# A nanobody against ribosomal protein bS6

How can a binder cover a β-sheet whose exposed hydrophobic side chains lie among charged and polar ones? Burying the first kind releases ordered water, while burying the second is costly unless they find new partners. This is the problem posed by small ribosomal subunit protein bS6 from an Omnitrophica bacterium. All structures and binding outcomes here are computed predictions, and none comes from an assay.

Target sequence: MKKYEGMFIIKADLAKEGLEKTATQVQDIIKKQDGSLDNIKEWGKQKLAYPIKKHKEGVYYLIDFHIDTTAIAKIRRSFSLNESILRVLITEQA

Starting nanobody: QVKLQQSGGGLVQPGGSLRLSCAASESILAEDILGWYRQAPGNQRELVATIFGGGSTKYADSVKGRFTISRDNAKNTVYLQMNNLEPGDTAVYYCNLYLISSDDHLSRYWGQGTQVTVSS

Structure prediction before any mutation:
Amino acid sequence: MKKYEGMFIIKADLAKEGLEKTATQVQDIIKKQDGSLDNIKEWGKQKLAYPIKKHKEGVYYLIDFHIDTTAIAKIRRSFSLNESILRVLITEQA
Amino acid sequence: QVKLQQSGGGLVQPGGSLRLSCAASESILAEDILGWYRQAPGNQRELVATIFGGGSTKYADSVKGRFTISRDNAKNTVYLQMNNLEPGDTAVYYCNLYLISSDDHLSRYWGQGTQVTVSS
């Protein structure tokens, strides 16, 4: 188990329920791989430096979590299948 | 490896102003995210301000209207203008860089910290 930080950029044109559903789906994907959630920060809707999938804005979530390093590739694949997620950036924390 | 070099801290009276600077040793790209955090003795490090690649900014409630974050990508530098300083702003301030590389790799770098002291 190692510590990670994930930055999730979600489509900004979703209704409030869609944003909450997507945030819950992200958390569930981590938990399904026996990950534990340490902290969740909501940075809100922000303009992007360049469009991602033709979206000019995104809703930023930052999640600190612990998970087995071997699970990272699995969760990245699961996140990539979610059409509401524009971008996922993950870094290992010391 | 990016190195973040901070400057601009010090001792100031309540109501005063300071400008913090943080220069990166490598180029900052437009999509990179920069921020300022602070840590007072006995407390956890807390977010003060963030500036996103698109120019959006986010501030802690305790500093809204008093602090302004800005970036100069040509100089690889982020700034924090702090006005109307209060004793509660006393802390070590850290700049932070989220470096976003092509392949969706994220790296996080911290500056060395600079002391800001607001005392009557």
């Amino acid at each position: 188990m190692k510590k990670y930080e994930g930055m999730f950029i979600i489509k900004a044109d979703l209704a409030k329920e869609g944003l909450e559903k997507t945030a819950t789906q992200v958390q569930d994907i981590i938990k399904k791989q026996d990950g534990s959630l340490d902290n969740i920060k909501e940075w809100g809707k922000q303009k992007l430096a360049y469009p991602i999938k033709k979206h000019k804005e995104g809703v930023y979530y930052l999640i600190d979590f612990h998970i087995d390093t071997t699970a990272i590739a699995k969760i990245r694949r699961s996140f990539s299948l979610n059409e509401s997620i524009l971008r996922v950036l993950i870094t290992e924390q010391a | 490896q990016v190195k973040l070099q901070q400057s601009g801290g010090g001792l100031v009276q309540p109501g005063g102003s300071l400008r913090l600077s943080c220069a990166a040793s490598e180029s900052i790209l437009a999509e990179d995210i920069l921020g300022w955090y602070r840590q007072a003795p006995g407390n956890q490090r807390e977010l003060v301000a963030t500036i996103f690649g698109g120019g959006s900014t986010k501030y802690a409630d305790s500093v809204k209207g008093r602090f302004t974050i800005s970036r100069d990508n040509a100089k690889n530098t982020v700034y924090l203008q702090m006005n109307n300083l209060e004793p509660g702003d006393t802390a070590v301030y850290y700049c932070n860089l989220y470096l976003i590389s092509s392949d969706d790799h994220l790296s996080r770098y911290w500056g060395q910290g600079t002391q800001v002291t607001v005392s009557s």

Numbering is sequential along each chain, with no antibody scheme. Changes are always in the binder, and each candidate is built on and compared with the current lead, initially the starting design.

## The aromatic and aliphatic contacts

The first candidate carries F52Q and T57W, and is predicted to bind far more loosely. In CDR2, F52 rests against target W43, Q46 and Y60, while T57 only grazes Q46. The candidate has no reliable pose, but replacing a ring with a polar amide plausibly leaves the target's aromatics poorly covered.

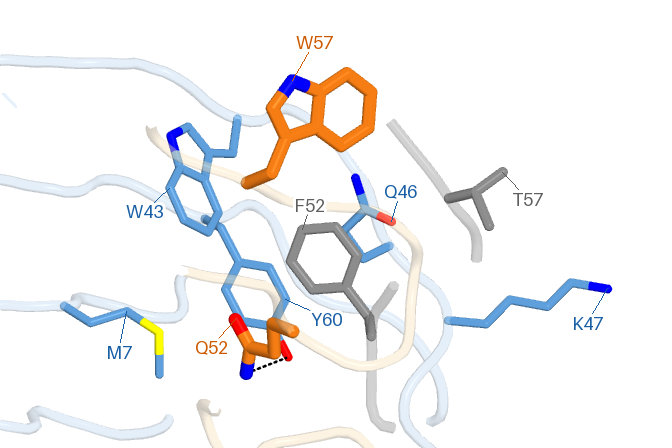
F52Q and T57W near target W43, Q46 and Y60, with old side chains gray, new ones orange and target residues blue. Here and below, any dashes link polar atoms that lie close in one sampled model; the text follows the consensus of the predictions, so the two can differ.

Applying I33T and Y98M yields a much weaker predicted binder. I33 in CDR1 covers target M7. Y98 in CDR3 hydrogen-bonds to target E5 and lies against M7, W43 and L62. No dependable pose emerges, though threonine offers less nonpolar surface and methionine lacks tyrosine's ring and hydroxyl.

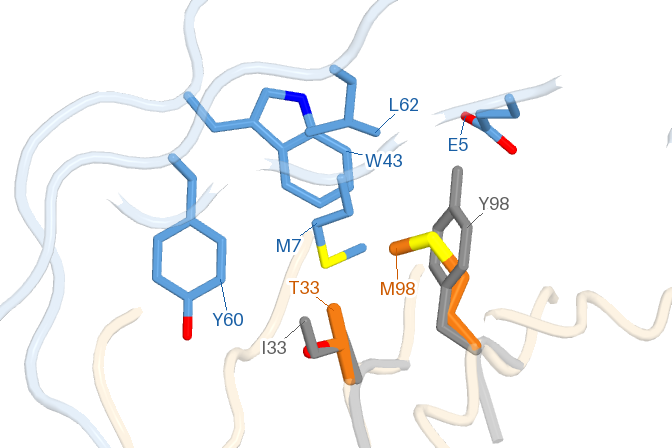
I33T and Y98M, overlaid on the lead's pose, near target E5, M7 and W43.

Here I33M and L106I are examined, and predicted binding falls sharply. L106 in CDR3 fits against target M7, L89 and T91, with a backbone hydrogen bond to T91. The candidate cannot be placed with confidence. Since both changes preserve hydrophobicity, shape probably matters at one or both positions.

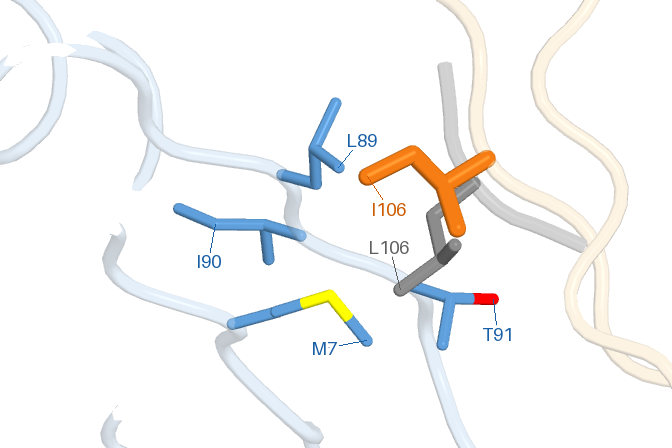
L106I, overlaid on the lead's pose, near target M7, L89 and T91.

## The rim of the site

With A30P, K58L, L99R and R108K in place, the binder is predicted to bind more tightly, and all four are carried into a new lead. P30 in CDR1 meets target Y50, whereas alanine only brushed A49, although binder E31 loses its hydrogen bond to Y50. L58 in CDR2 keeps lysine's contact with target W43 without bringing a charge. K108 in CDR3 preserves the salt bridge to target E5, and position 99 makes no lasting contact either way. No single change can take the credit.

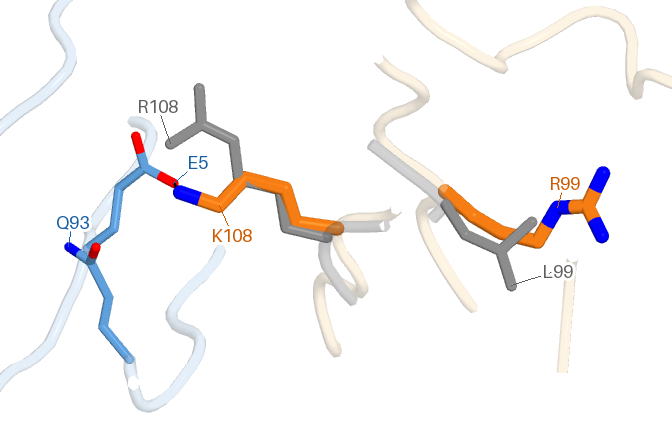
R108K and L99R, with target E5 and Q93.

G54Y and S56L are evaluated next, giving far looser predicted binding. G54 in CDR2 skims target K47, L48 and A49, and S56 hydrogen-bonds to the backbone of K47. The pose becomes uncertain. Leucine cannot make that side-chain bond, and tyrosine may crowd the turn.

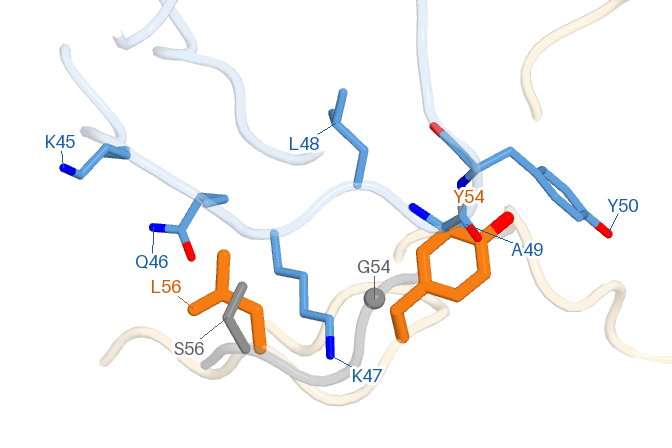
G54Y and S56L, overlaid on the lead's pose, near target Q46, K47 and A49.

I100F and K108R yield a binder predicted to match the lead, which stays. In CDR3, F100 extends isoleucine's contact with target L89 to M7 and R87, and R108 still pairs with E5. New backbone hydrogen bonds reach target R76, R87 and I90, while binder D104 leaves L89. More contacts need not mean a better design.

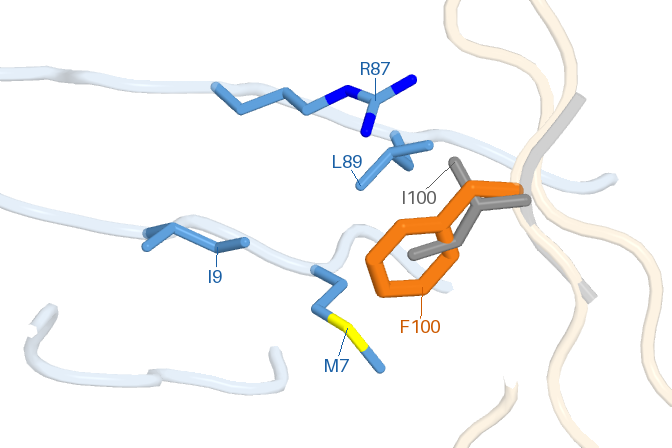
I100F near target M7, R87 and L89.

## The surface around target W43

When L58K and H105Y are examined, predicted binding is greatly diminished. K58 still touches target W43, and Y105 in CDR3 leans on R76 where histidine grazed I90. Binder I33 reaches W43, but S56 loses its bond to the target K47 backbone.

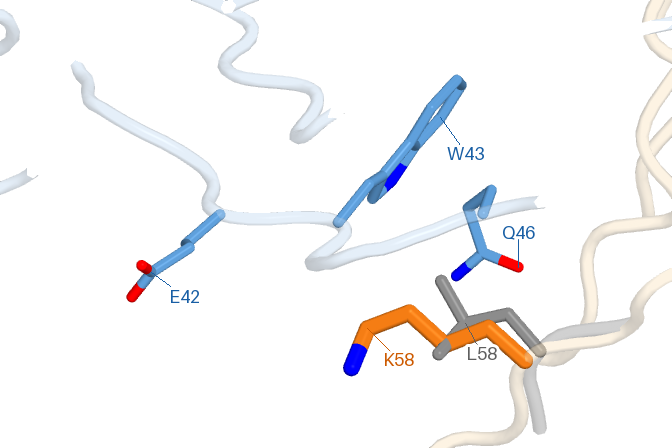
L58K near target E42, W43 and Q46.

Given G53S and L58K, the binder is expected to bind much more loosely. S53 in CDR2 presses on target A49, which glycine scarcely reached, and K58 stays on W43. The bond from binder S56 to target K47 disappears again. Two candidates with L58K behaving alike suggest that leucine suits the indole better, although neither isolates the change.

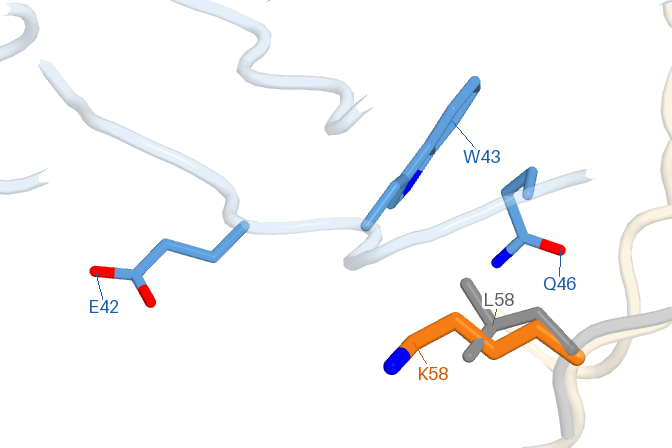
L58K with target E42, W43 and Q46.

The next candidate, L58G with S101E, is a looser binder by prediction. Glycine gives up target W43, and E101 in CDR3 loses serine's faint touch on R87. Binder I33 gains W43 and D104 gains R76, but D104 abandons R87 and L89, and S56 no longer bonds to K47. The loss may therefore be spread across the interface.

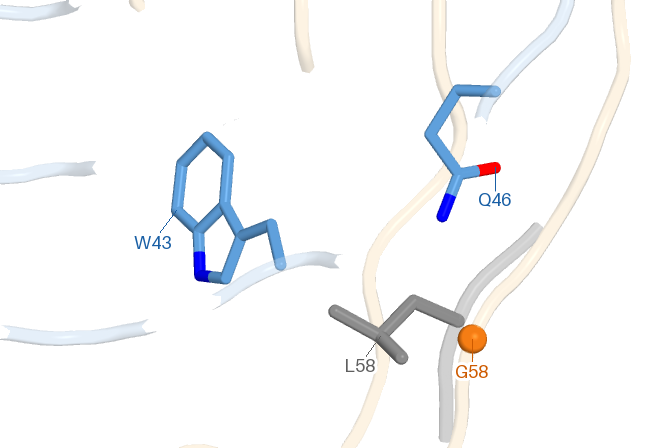
L58G near target W43 and Q46.

L58F and I100V yield predicted binding equivalent to the lead's, and are not retained. F58 covers target W43 and V100 keeps L89, so both hydrophobic roles remain filled. Binder D104 trades its R87 salt bridge and L89 contact for backbone bonds to target R76 and I90. Binder I33 gains W43 as L106 loses its packing against T91.

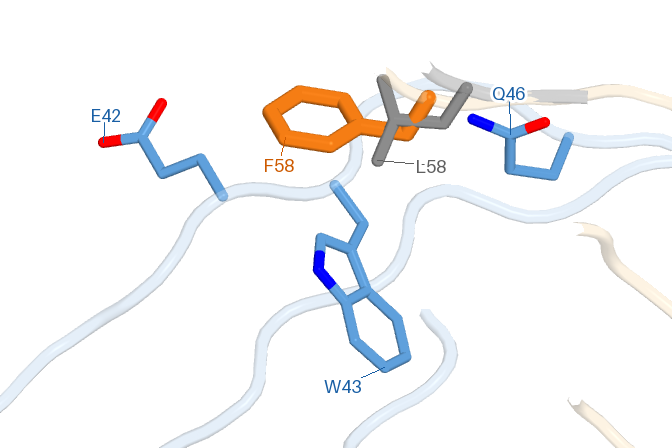
L58F near target E42, W43 and Q46.

## The loops and their surroundings

Here L29S and S101N are examined. Predicted binding is enhanced, and this candidate becomes the current lead. Position 29 in CDR1 has no persistent target contact before or after, and N101 loses serine's light touch on R87. Elsewhere, backbone hydrogen bonds form from binder D104 to target R76 and from binder L106 to target I90. The changes may act indirectly through loop conformation.

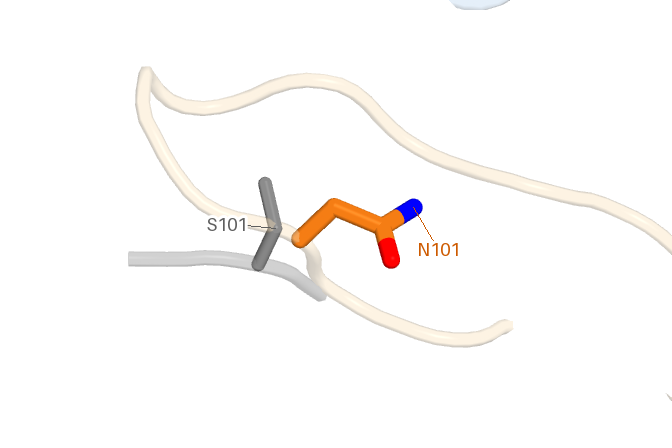
S101N, with no target residue close enough to be drawn.

Once G53R and S56G are introduced, the modelled binder holds far more loosely. R53 spreads from glycine's marginal contact onto target A49 and Y50, but G56 loses the bond to the K47 backbone and hardly reaches Q46. The added surface apparently cannot replace serine's anchoring, or arginine itself strains the turn.

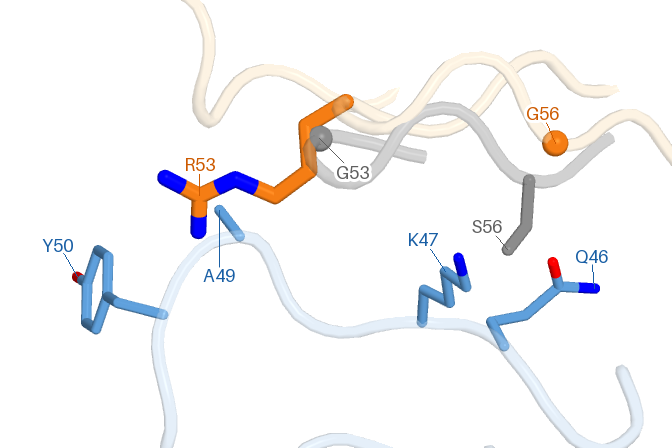
G53R and S56G near target Q46, K47, A49 and Y50.

## Across the sheet face

P30F, L58A, Y98P and I100G are evaluated together, and predicted binding is far weaker. In the lead, P30 grazes target A49, L58 covers W43, Y98 engages E5, M7 and W43, and I100 covers L89. No trustworthy pose results. Three hydrophobic contacts shrink at once, and proline may also distort the start of CDR3.

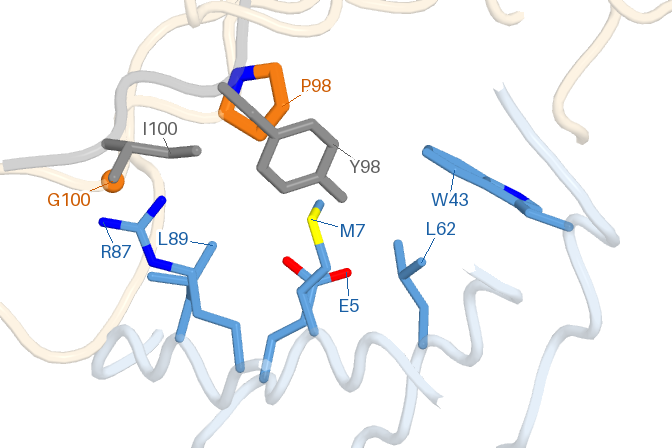
Y98P and I100G, overlaid on the lead's pose, near target E5, M7, W43 and L89.

G54L, L58D, Y98G and H105D yield a much looser predicted binder, with no settled pose. G54 and H105 have only glancing contacts, the latter with target R76 and I90. The likelier costs are deleting the Y98 ring and placing a carboxylate against target W43.

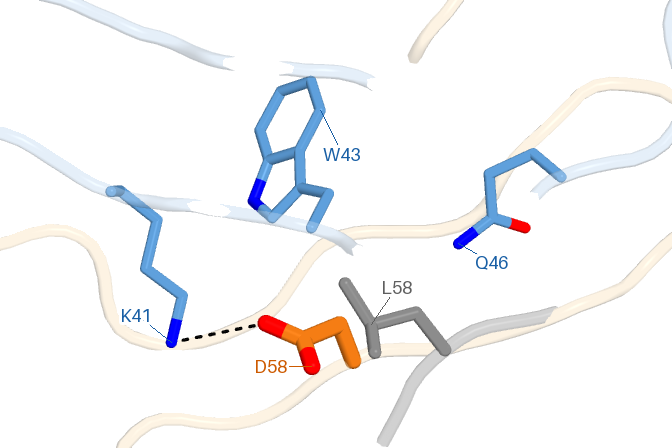
L58D near target K41, W43 and Q46.

With E31N, T57Y, I100D and K108Y under examination, predicted binding drops steeply. N31 hydrogen-bonds to target Y50 but forfeits glutamate's salt bridge to R87. Y108 lies on target T91 and Q93 instead of pairing with E5, and Y57 still only grazes Q46. D100 gains a salt bridge to R87 but puts charge against L89. Plausibly, one new ion pair does not repay two lost ones.

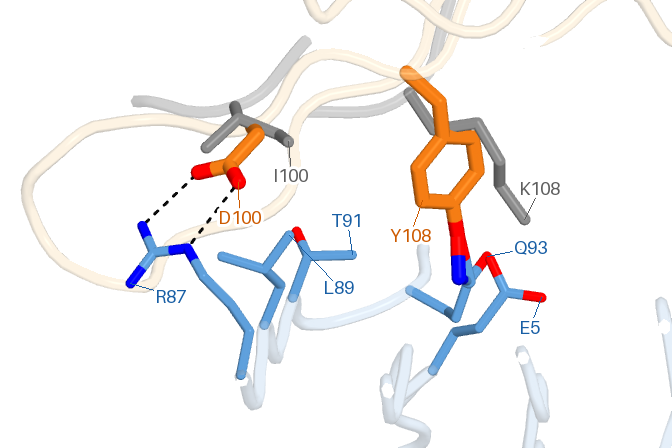
I100D and K108Y near target E5, R87, L89, T91 and Q93.

Once F52P and S107E are in place, the binder is predicted to bind far more loosely, and its pose is unresolved. S107 in CDR3 scarcely meets target T91, whereas F52 spans W43, Q46 and Y60. As with F52Q, losing the ring is the likelier cause.

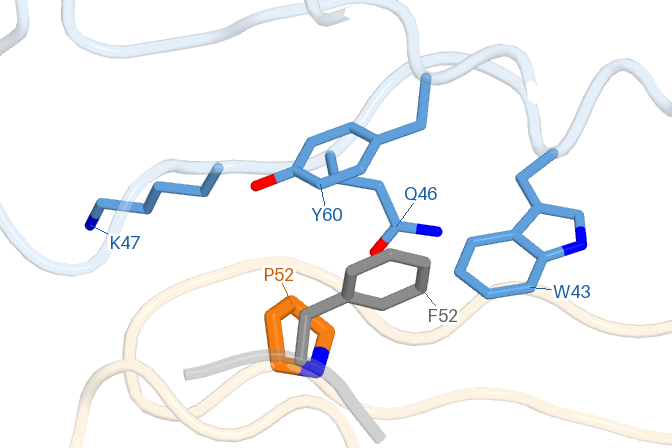
F52P near target W43, Q46 and Y60.

I100L and D104Y are evaluated, and the result is a tighter predicted binder that becomes the current lead. L100 keeps target L89 and adds M7 and R87, including a backbone hydrogen bond to R87. Y104 keeps the backbone bonds to target R76 and I90 but gives up aspartate's R87 salt bridge and L89 contact. Leucine may fit this patch better, but F100 reached the same residues without a predicted gain, so the credit remains with the pair.

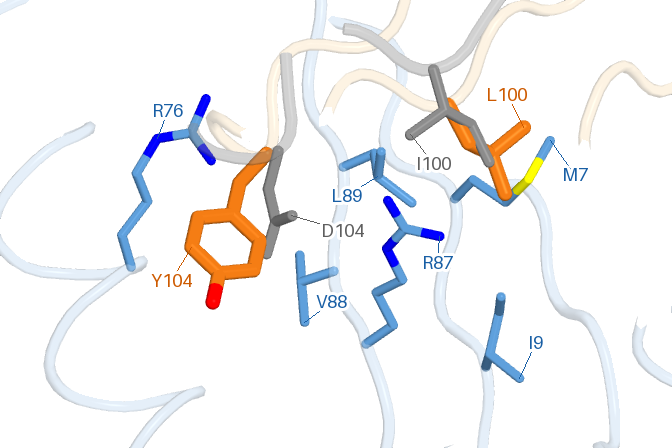
I100L and D104Y near target M7, R76, R87 and L89.

## What this target asks of a binder

The best design overall carries L29S, A30P, K58L, L99R, I100L, S101N, D104Y and R108K. It has a confidently modelled interface and is predicted to bind far better than the start.

Final sequence: QVKLQQSGGGLVQPGGSLRLSCAASESISPEDILGWYRQAPGNQRELVATIFGGGSTLYADSVKGRFTISRDNAKNTVYLQMNNLEPGDTAVYYCNLYRLNSDYHLSKYWGQGTQVTVSS

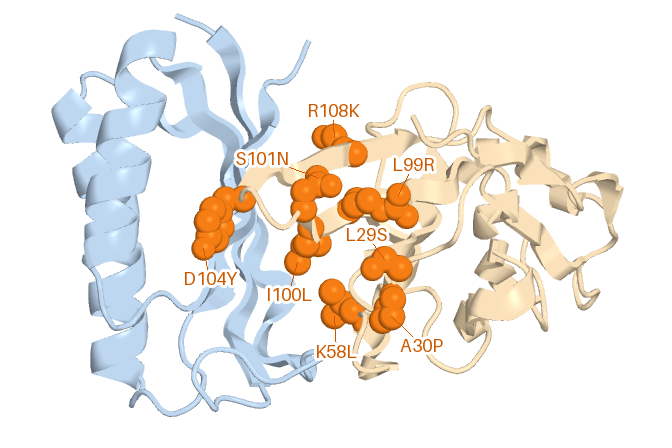
The final complex, with the target pale blue, the binder pale orange and side chains that differ from the start as orange spheres.

Since changes came in groups, preferences at single positions are inferences. The predictions favor aromatic F52 and Y98 around target W43, with Y98 also bonding to E5, and leucine or phenylalanine at binder position 58. Over target M7 and L89, they favor I33, L106 and a hydrophobe at position 100, leucine in the best design.

At the edges, they favor binder S56 bonding to the target K47 backbone, E31 pairing with target R87, and lysine or arginine at 108 for target E5. Position 104 can do without its charge, holding target R76 and I90 through backbone bonds. The predictions disfavor removing the central rings, placing charge at binder positions 58 or 100, and enlarging the CDR2 glycines at 53 and 54.